# Shaping a minibinder for an Actinoplanes ANTAR domain-containing protein

A histidine projects from a helix of the target, an ANTAR domain-containing protein from Actinoplanes, offering both a ring to lean against and nitrogens for hydrogen bonding. An 87-residue minibinder covers it and the largely nonpolar surface nearby with its second and third helices.

Target sequence: MPTTPDDSAGAYGLHRPTMADAREAMHRVHGHTGRSAWERLLQAAGLSGTETGDDALHRLVTAMAGLDPVSRLCAQALRIRLSSHTHLSAAHTMTRSPT

Starting binder sequence: DDFAEILIEILEALLEKAGPNDTRKYQVLKRLLKILKEKEEFRKDVKKFFPDHDSPPSSKTVKALLELLSDSFKEAFKAIMKILKKL

A model of the two together, with the target as the first chain:
Amino acid sequence: MPTTPDDSAGAYGLHRPTMADAREAMHRVHGHTGRSAWERLLQAAGLSGTETGDDALHRLVTAMAGLDPVSRLCAQALRIRLSSHTHLSAAHTMTRSPT
Amino acid sequence: DDFAEILIEILEALLEKAGPNDTRKYQVLKRLLKILKEKEEFRKDVKKFFPDHDSPPSSKTVKALLELLSDSFKEAFKAIMKILKKL
């Protein structure tokens, strides 16, 4: 897996998902129960919600996939966003690194 | 949707023509194709949640799921088109 800078895909306005993005996604798909769904998710993942970095996000998305059917689809969307950012970053680097 | 499927077909054709001898172009095309295929897989998974293809989503939940994917891939689609212009 390439360790290209996240800023490469950021040049196209594509941001790597964060914990805040995962929280927002959960609120959007659960509506008025979004806060309680997010709290249940944090408890299931063993996280406080203040963590940063990719390890915490991957643990969160794993727990999200097992939480309920709506959250499973939400987790799938977040995994696709992570994968897309990785592949676009790598593709961008490959097209700009002829030297 | 329809544009994504057309672009997948175009990328598959370009991938076949590039062949493994142009490994950089080949790898770029493979990555772009994977992005689009994952989007289509998600769209199919969400539609299984709504089996009636003629109806609007029966809940705001599924509509929100589709909007998450749509928002994410507007940015990705722009990036893919810019990368393809450089190939």

Every structure and binding outcome here comes from computation, not experiment. Mutations are always in the binder, and each variant is compared with its parent, the best design so far. The parent changes only when a variant improves on it.

## Helix 2 and the target's long helical face

Q: If we swap in R31→L, does the binder hold onto the target any differently?

A: Yes, it is predicted to lose some hold. The binder's R31 hydrogen-bonds to the target's H87 and lies against H87, A90 and M94. Leucine keeps those neighbours and adds the target's A91, but forms no hydrogen bond. Extra nonpolar contact apparently cannot replace arginine's combination of reach, charge and polarity.

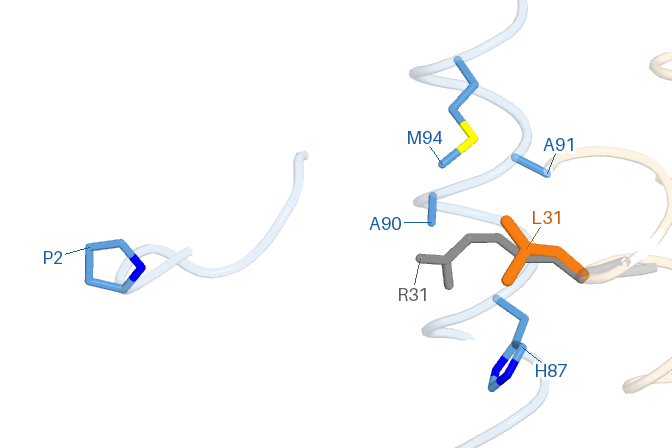
R31→L is shown with the old side chain in gray, the new one in orange, and target residues including H87, A90, A91 and M94 in blue. Each close-up shows one of several predicted models, with close polar atoms joined by dashes; the description keeps to bonds found in a majority of the models.

Q: Would F42→M be considered an affinity-maturing change?

A: No, it sharply erodes predicted affinity. The binder's F42 spans the target's L73, Q76, A77 and I80, whereas methionine no longer reaches L73. A broad, rigid ring probably fills this patch better than a slender, flexible chain.

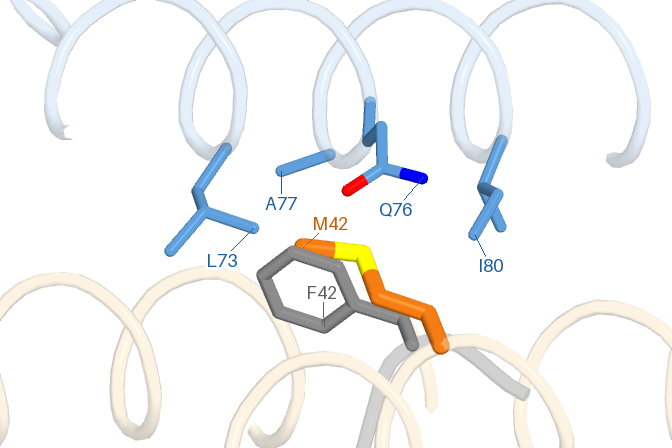
F42→M is shown with target residues L73, Q76, A77 and I80.

Q: Does the V28→M variant still hold onto the target as well as before?

A: Yes, about as well in the model. Methionine keeps valine's contacts with the target's A91 and M94 but loses T95. Nearby, the binder's Q27 and R31 slip off the target's M94, while its R24 gains a hydrogen bond to the target's S97. These shifts may roughly cancel.

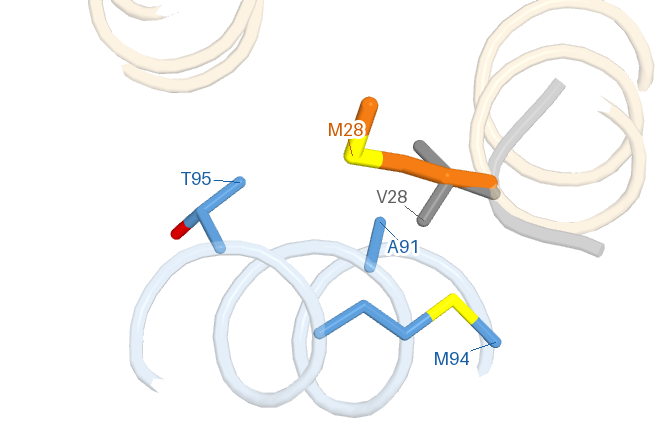
V28→M appears beside target residues A91, M94 and T95.

Q: Does the I35→V variant bind the target more tightly than the parent does?

A: No, it is expected to bind about as tightly. Valine is one carbon smaller yet still meets the target's S84, H87 and L88, which suggests that either branched side chain covers this spot adequately.

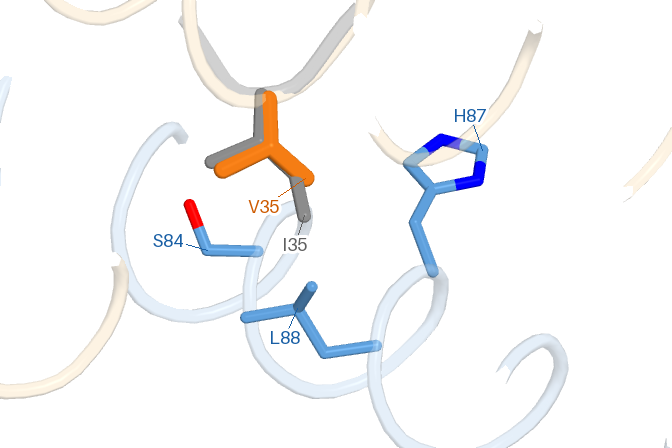
I35→V is drawn with target residues S84, H87 and L88.

## Helix 3 and the target's tail

Q: If we swap in A76→V, does the binder's hold change?

A: Yes, it is predicted to hold on better, and this variant becomes the parent. On the binder's helix 3, A76 only grazes the target's L14 and L88, while valine settles against L88. Its added methyl groups probably fill nonpolar space that alanine leaves open.

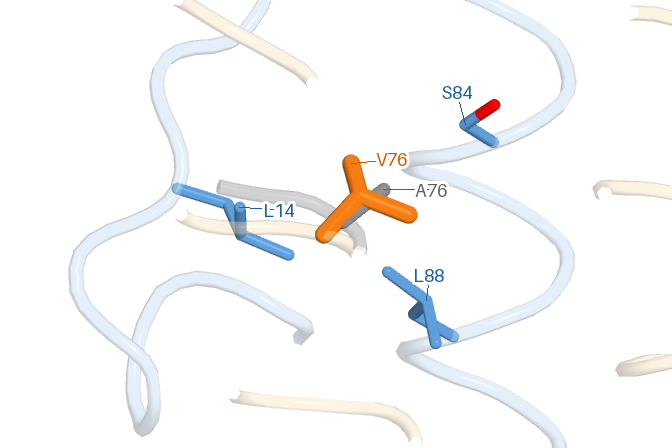
A76→V is shown with target residues L14, S84 and L88.

Q: Would R24→K count as an affinity-maturing change?

A: No, computed affinity stays flat. On helix 2, the binder's R24 touches the target's M94 and hydrogen-bonds to the backbone of S97 in the target's tail. Lysine does the same and also reaches T99, bonding to its backbone. Either long, positive side chain seems to suit these backbone carbonyls.

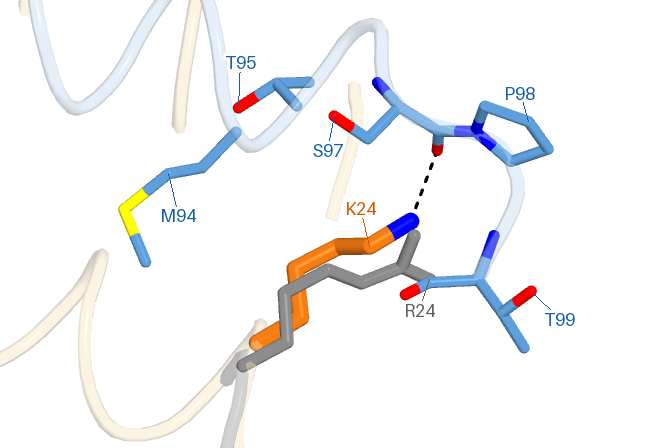
R24→K appears with target residues M94, T95, S97, P98 and T99.

Q: Does the L68→I variant hold on as well as its parent?

A: Yes, its modelled hold is much the same. The binder's L68, on helix 3, meets the target's A25, R28, V29, C74 and A77, and isoleucine retains only A25 and A77. Neighbours may compensate, since the binder's A64 and L65 pick up the target's R28 and C74, respectively.

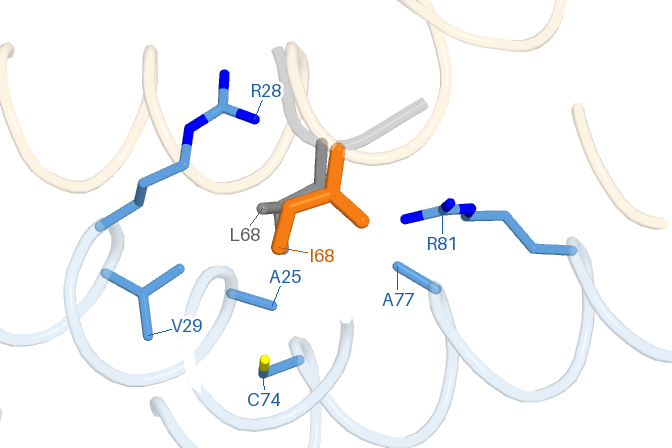
L68→I is drawn among target residues A25, R28, V29, C74, A77 and R81.

Q: Does the L69→M variant bind more tightly than the parent?

A: No, it is predicted to bind less tightly. The binder's L69, on helix 3, rests against the target's A77, I80 and R81. Methionine loses R81, and the adjacent binder residue L68 loses the target's C74 and A77. Local packing may loosen with nothing gained in return.

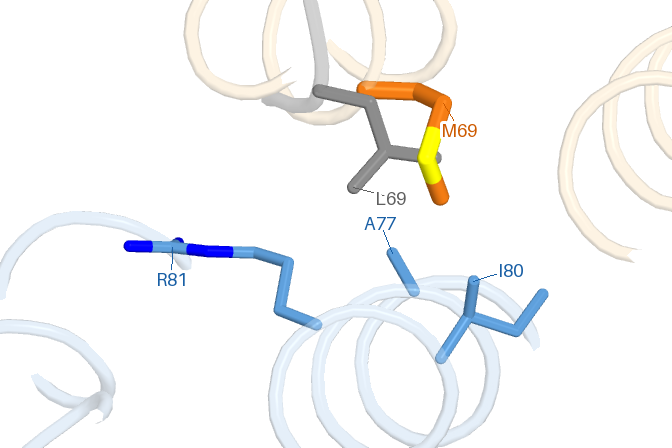
L69→M is shown with target residues A77, I80 and R81.

## Across the paired binder helices

Q: If we swap in E41→R/L65→A, does the binder hold on any differently?

A: Yes, its predicted hold is far weaker. On helix 2, E41 just brushes the target's Q76, and arginine finds no lasting partner. On helix 3, alanine keeps L65's contacts with the target's V29 and L73, but with much less bulk. The surroundings rearrange: the binder's F50 and L66 reach the target's L73, while its F42 loses the target's L73 and Q76. Disturbed packing is a plausible cause, though neither mutation can be blamed alone.

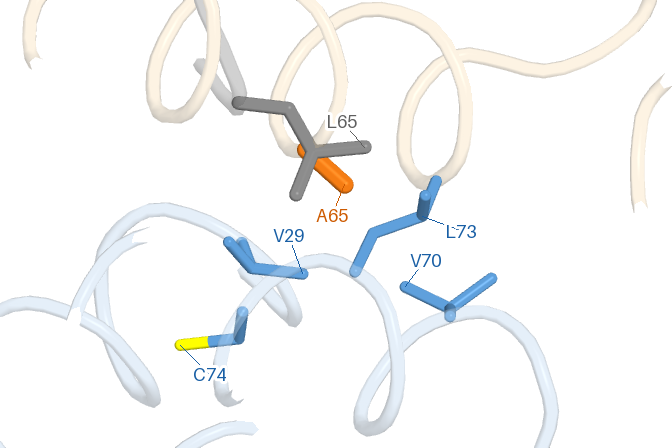
L65→A appears with target residues V29, V70, L73 and C74.

Q: Would R31→Q be considered an affinity-maturing change?

A: No, it erodes predicted affinity. Glutamine preserves the hydrogen bond to the target's H87, still touches H87 and A90, and adds M94, although the binder's V28 loses the target's A91. The hydrogen bond alone therefore seems insufficient. Since leucine also falls short, arginine's length or charge may be what matters.

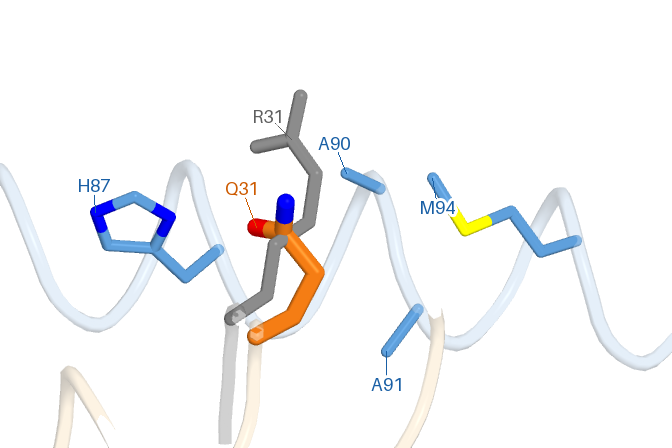
R31→Q is drawn with target residues H87, A90, A91 and M94.

Q: Does the A79→P variant still hold onto the target as well as before?

A: No, it holds on far less well in the model. Proline touches the target's Y12 and L88 just as alanine does, but it lacks the backbone hydrogen that a helix uses for bonding. It may distort helix 3, where the binder's L68 loses the target's V29 and C74, and the binder's L69 loses the target's A77. New polar contacts elsewhere do not rescue it.

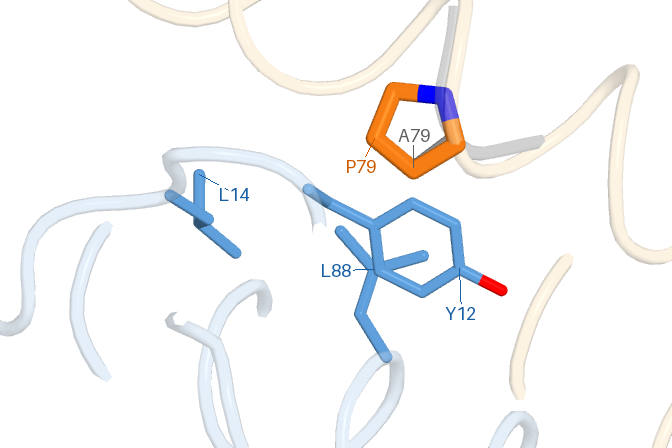
A79→P is shown beside target residues Y12, L14 and L88.

Q: Does the L69→G/L87→S variant bind more tightly than the parent?

A: No, it is expected to bind far less tightly. Where the binder's L69 lies against the target's A77, I80 and R81, glycine only skims A77 and I80. The binder's L68 also loses much of its contact. At the binder's end, serine gives up L87's faint touch on the target's T95. Glycine could both leave a gap and loosen helix 3, but its effect is not isolated.

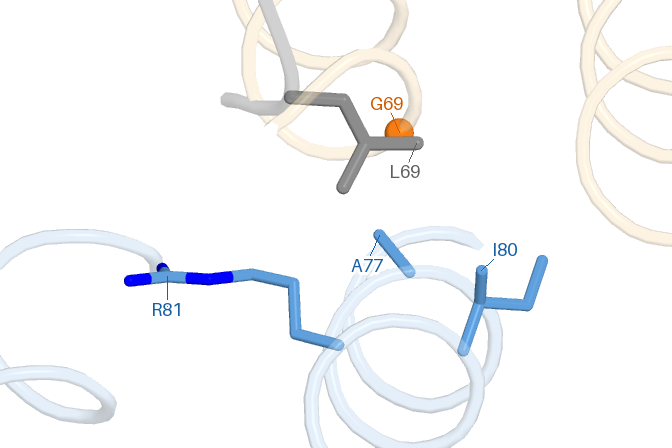
L69→G appears with target residues A77, I80 and R81.

## Around the target's I80 and H87

Q: If we swap in K34→S/F73→E, does the binder's hold change?

A: Not really, the predicted hold is as before. On helix 2, serine touches the target's H87 as lysine does. On helix 3, glutamate gives up F73's contact with the target's I80, while the binder's I83 gains the target's A91. At least in this pairing, the aromatic ring appears dispensable.

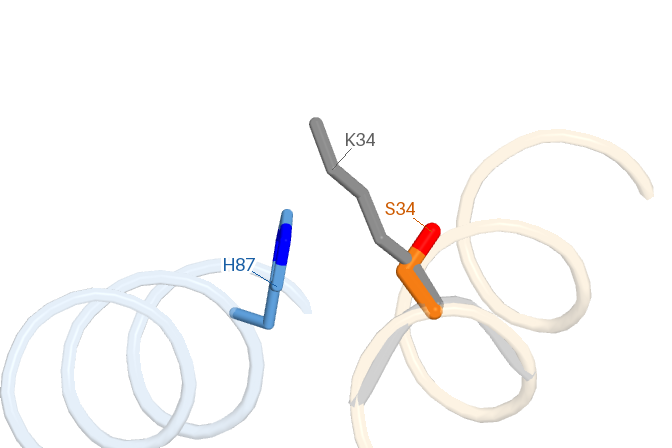
K34→S is drawn next to the target's H87.

Q: Would K39→Y/L69→E count as an affinity-maturing change?

A: No, modelled affinity stays flat. Glutamate loses L69's contacts with the target's A77, I80 and R81. On helix 2, where K39 has no consistent partner, tyrosine reaches the target's I80. The ring may make up for the missing leucine, though neither mutation is tested alone.

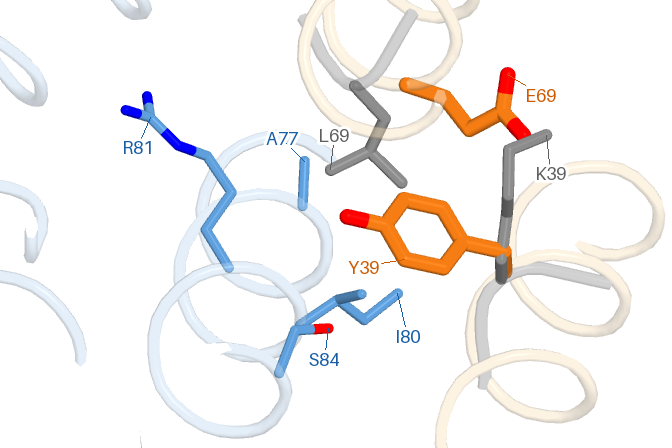
K39→Y/L69→E is shown with target residues A77, I80, R81 and S84.

Q: Does the L69→W variant hold on as well as its parent?

A: No, its computed hold is far weaker. Tryptophan keeps none of leucine's contacts with the target's A77, I80 and R81. The binder's L68 and F73 also lose the target's C74 and I80, respectively. The ring is probably too large for this space, and here no new contact offsets the loss.

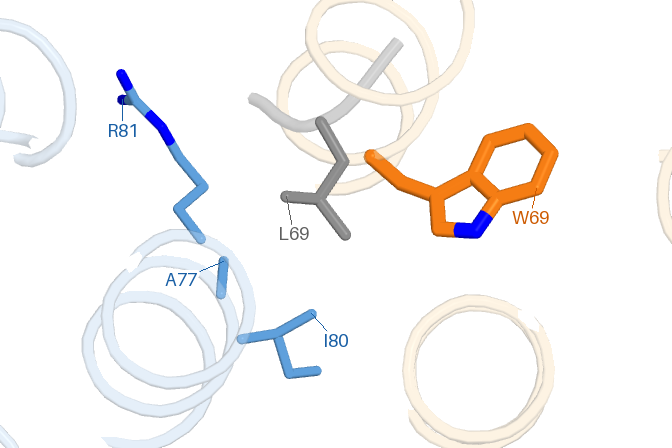
L69→W appears with target residues A77, I80 and R81.

Q: Does the K34→T variant bind more tightly than the parent?

A: No, it is predicted to bind about as tightly. Threonine touches the target's H87, as lysine and serine do, so this binder position seems to need neither length nor positive charge.

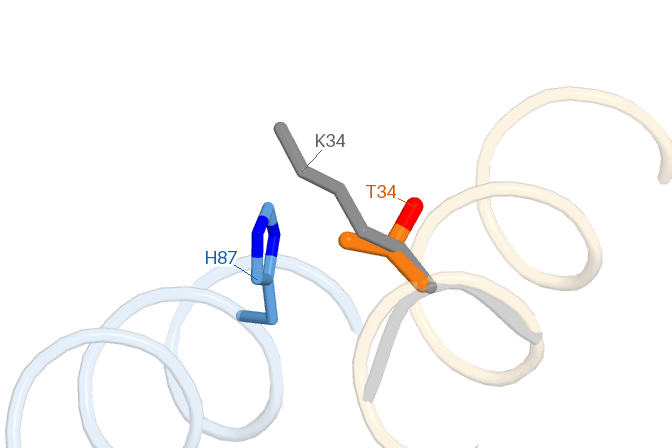
K34→T is shown beside the target's H87.

## The target's L14 loop, R81 and Q76

Q: If we swap in S72→V/E75→L, does the binder hold on any differently?

A: Yes, it is predicted to hold on better, and both mutations join A76→V in the new parent. On helix 3, S72 only brushes the target's L14 and R81, and the binder's E75 makes similarly faint contact with the target's Y12 and L14. Valine now leans on R81, perhaps along its hydrocarbon stem, and leucine meets L14. Nonpolar side chains seem to suit this edge, although the credit cannot be divided between them.

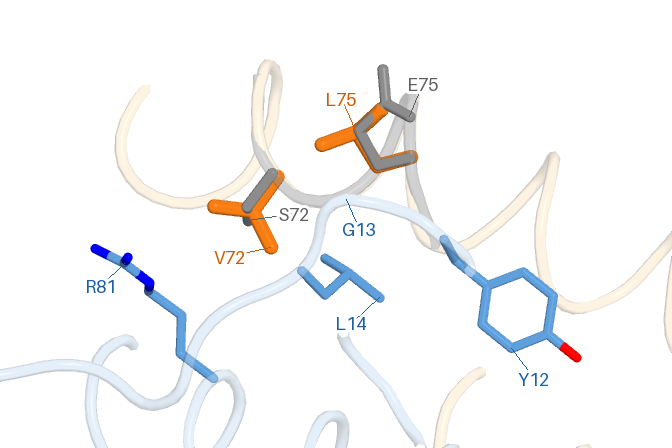
S72→V/E75→L is drawn with target residues Y12, G13, L14 and R81.

Q: Would D45→N be considered an affinity-maturing change?

A: No, predicted affinity stays flat. At this helix 2 position, aspartate and asparagine both hydrogen-bond to the target's Q76. That partner is neutral, which may explain why the negative charge is optional.

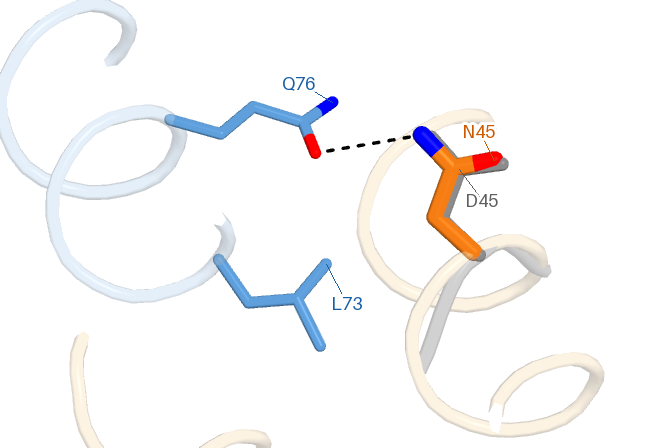
D45→N appears with target residues L73 and Q76.

## The whole interface

The best design carries S72→V/E75→L/A76→V. It is predicted to bind far better than the starting binder, and its interface is modelled with confidence.

Final binder sequence: DDFAEILIEILEALLEKAGPNDTRKYQVLKRLLKILKEKEEFRKDVKKFFPDHDSPPSSKTVKALLELLSDVFKLVFKAIMKILKKL

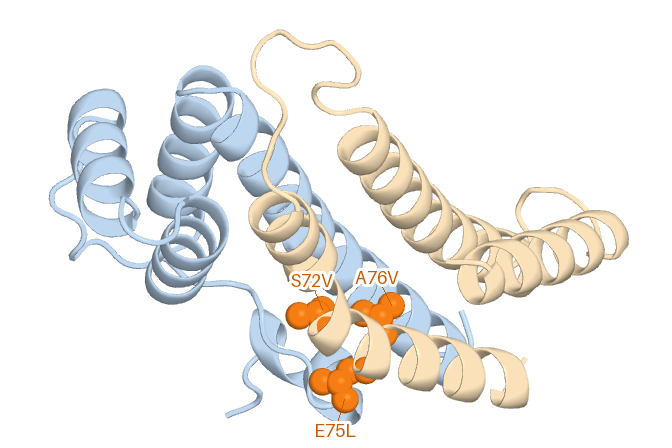
The final complex shows the target in pale blue and the binder in pale orange, with the side chains of S72→V/E75→L/A76→V as orange spheres.

On binder helix 2, the predictions favor phenylalanine at 42, across the target's L73, Q76, A77 and I80, and arginine at 31, against the target's H87. They allow more freedom nearby: arginine or lysine at 24, valine or methionine at 28, lysine or a small polar residue at 34, isoleucine or valine at 35, and aspartate or asparagine at 45.

On binder helix 3, they favor a stripe of moderately sized nonpolar side chains. This means keeping leucine at 65 and 69, with leucine or isoleucine at 68. The stripe continues with valine at 76, facing the target's L88, and the pairing of valine at 72 with leucine at 75, facing the target's R81 and L14.

The predictions disfavor leucine or glutamine at binder position 31, methionine at 42, proline at 79, and methionine or tryptophan at 69. Shrinking 65 or 69 also looks risky, though that evidence comes from paired mutations, and the only tolerated replacement at 69 is glutamate accompanied by tyrosine at 39.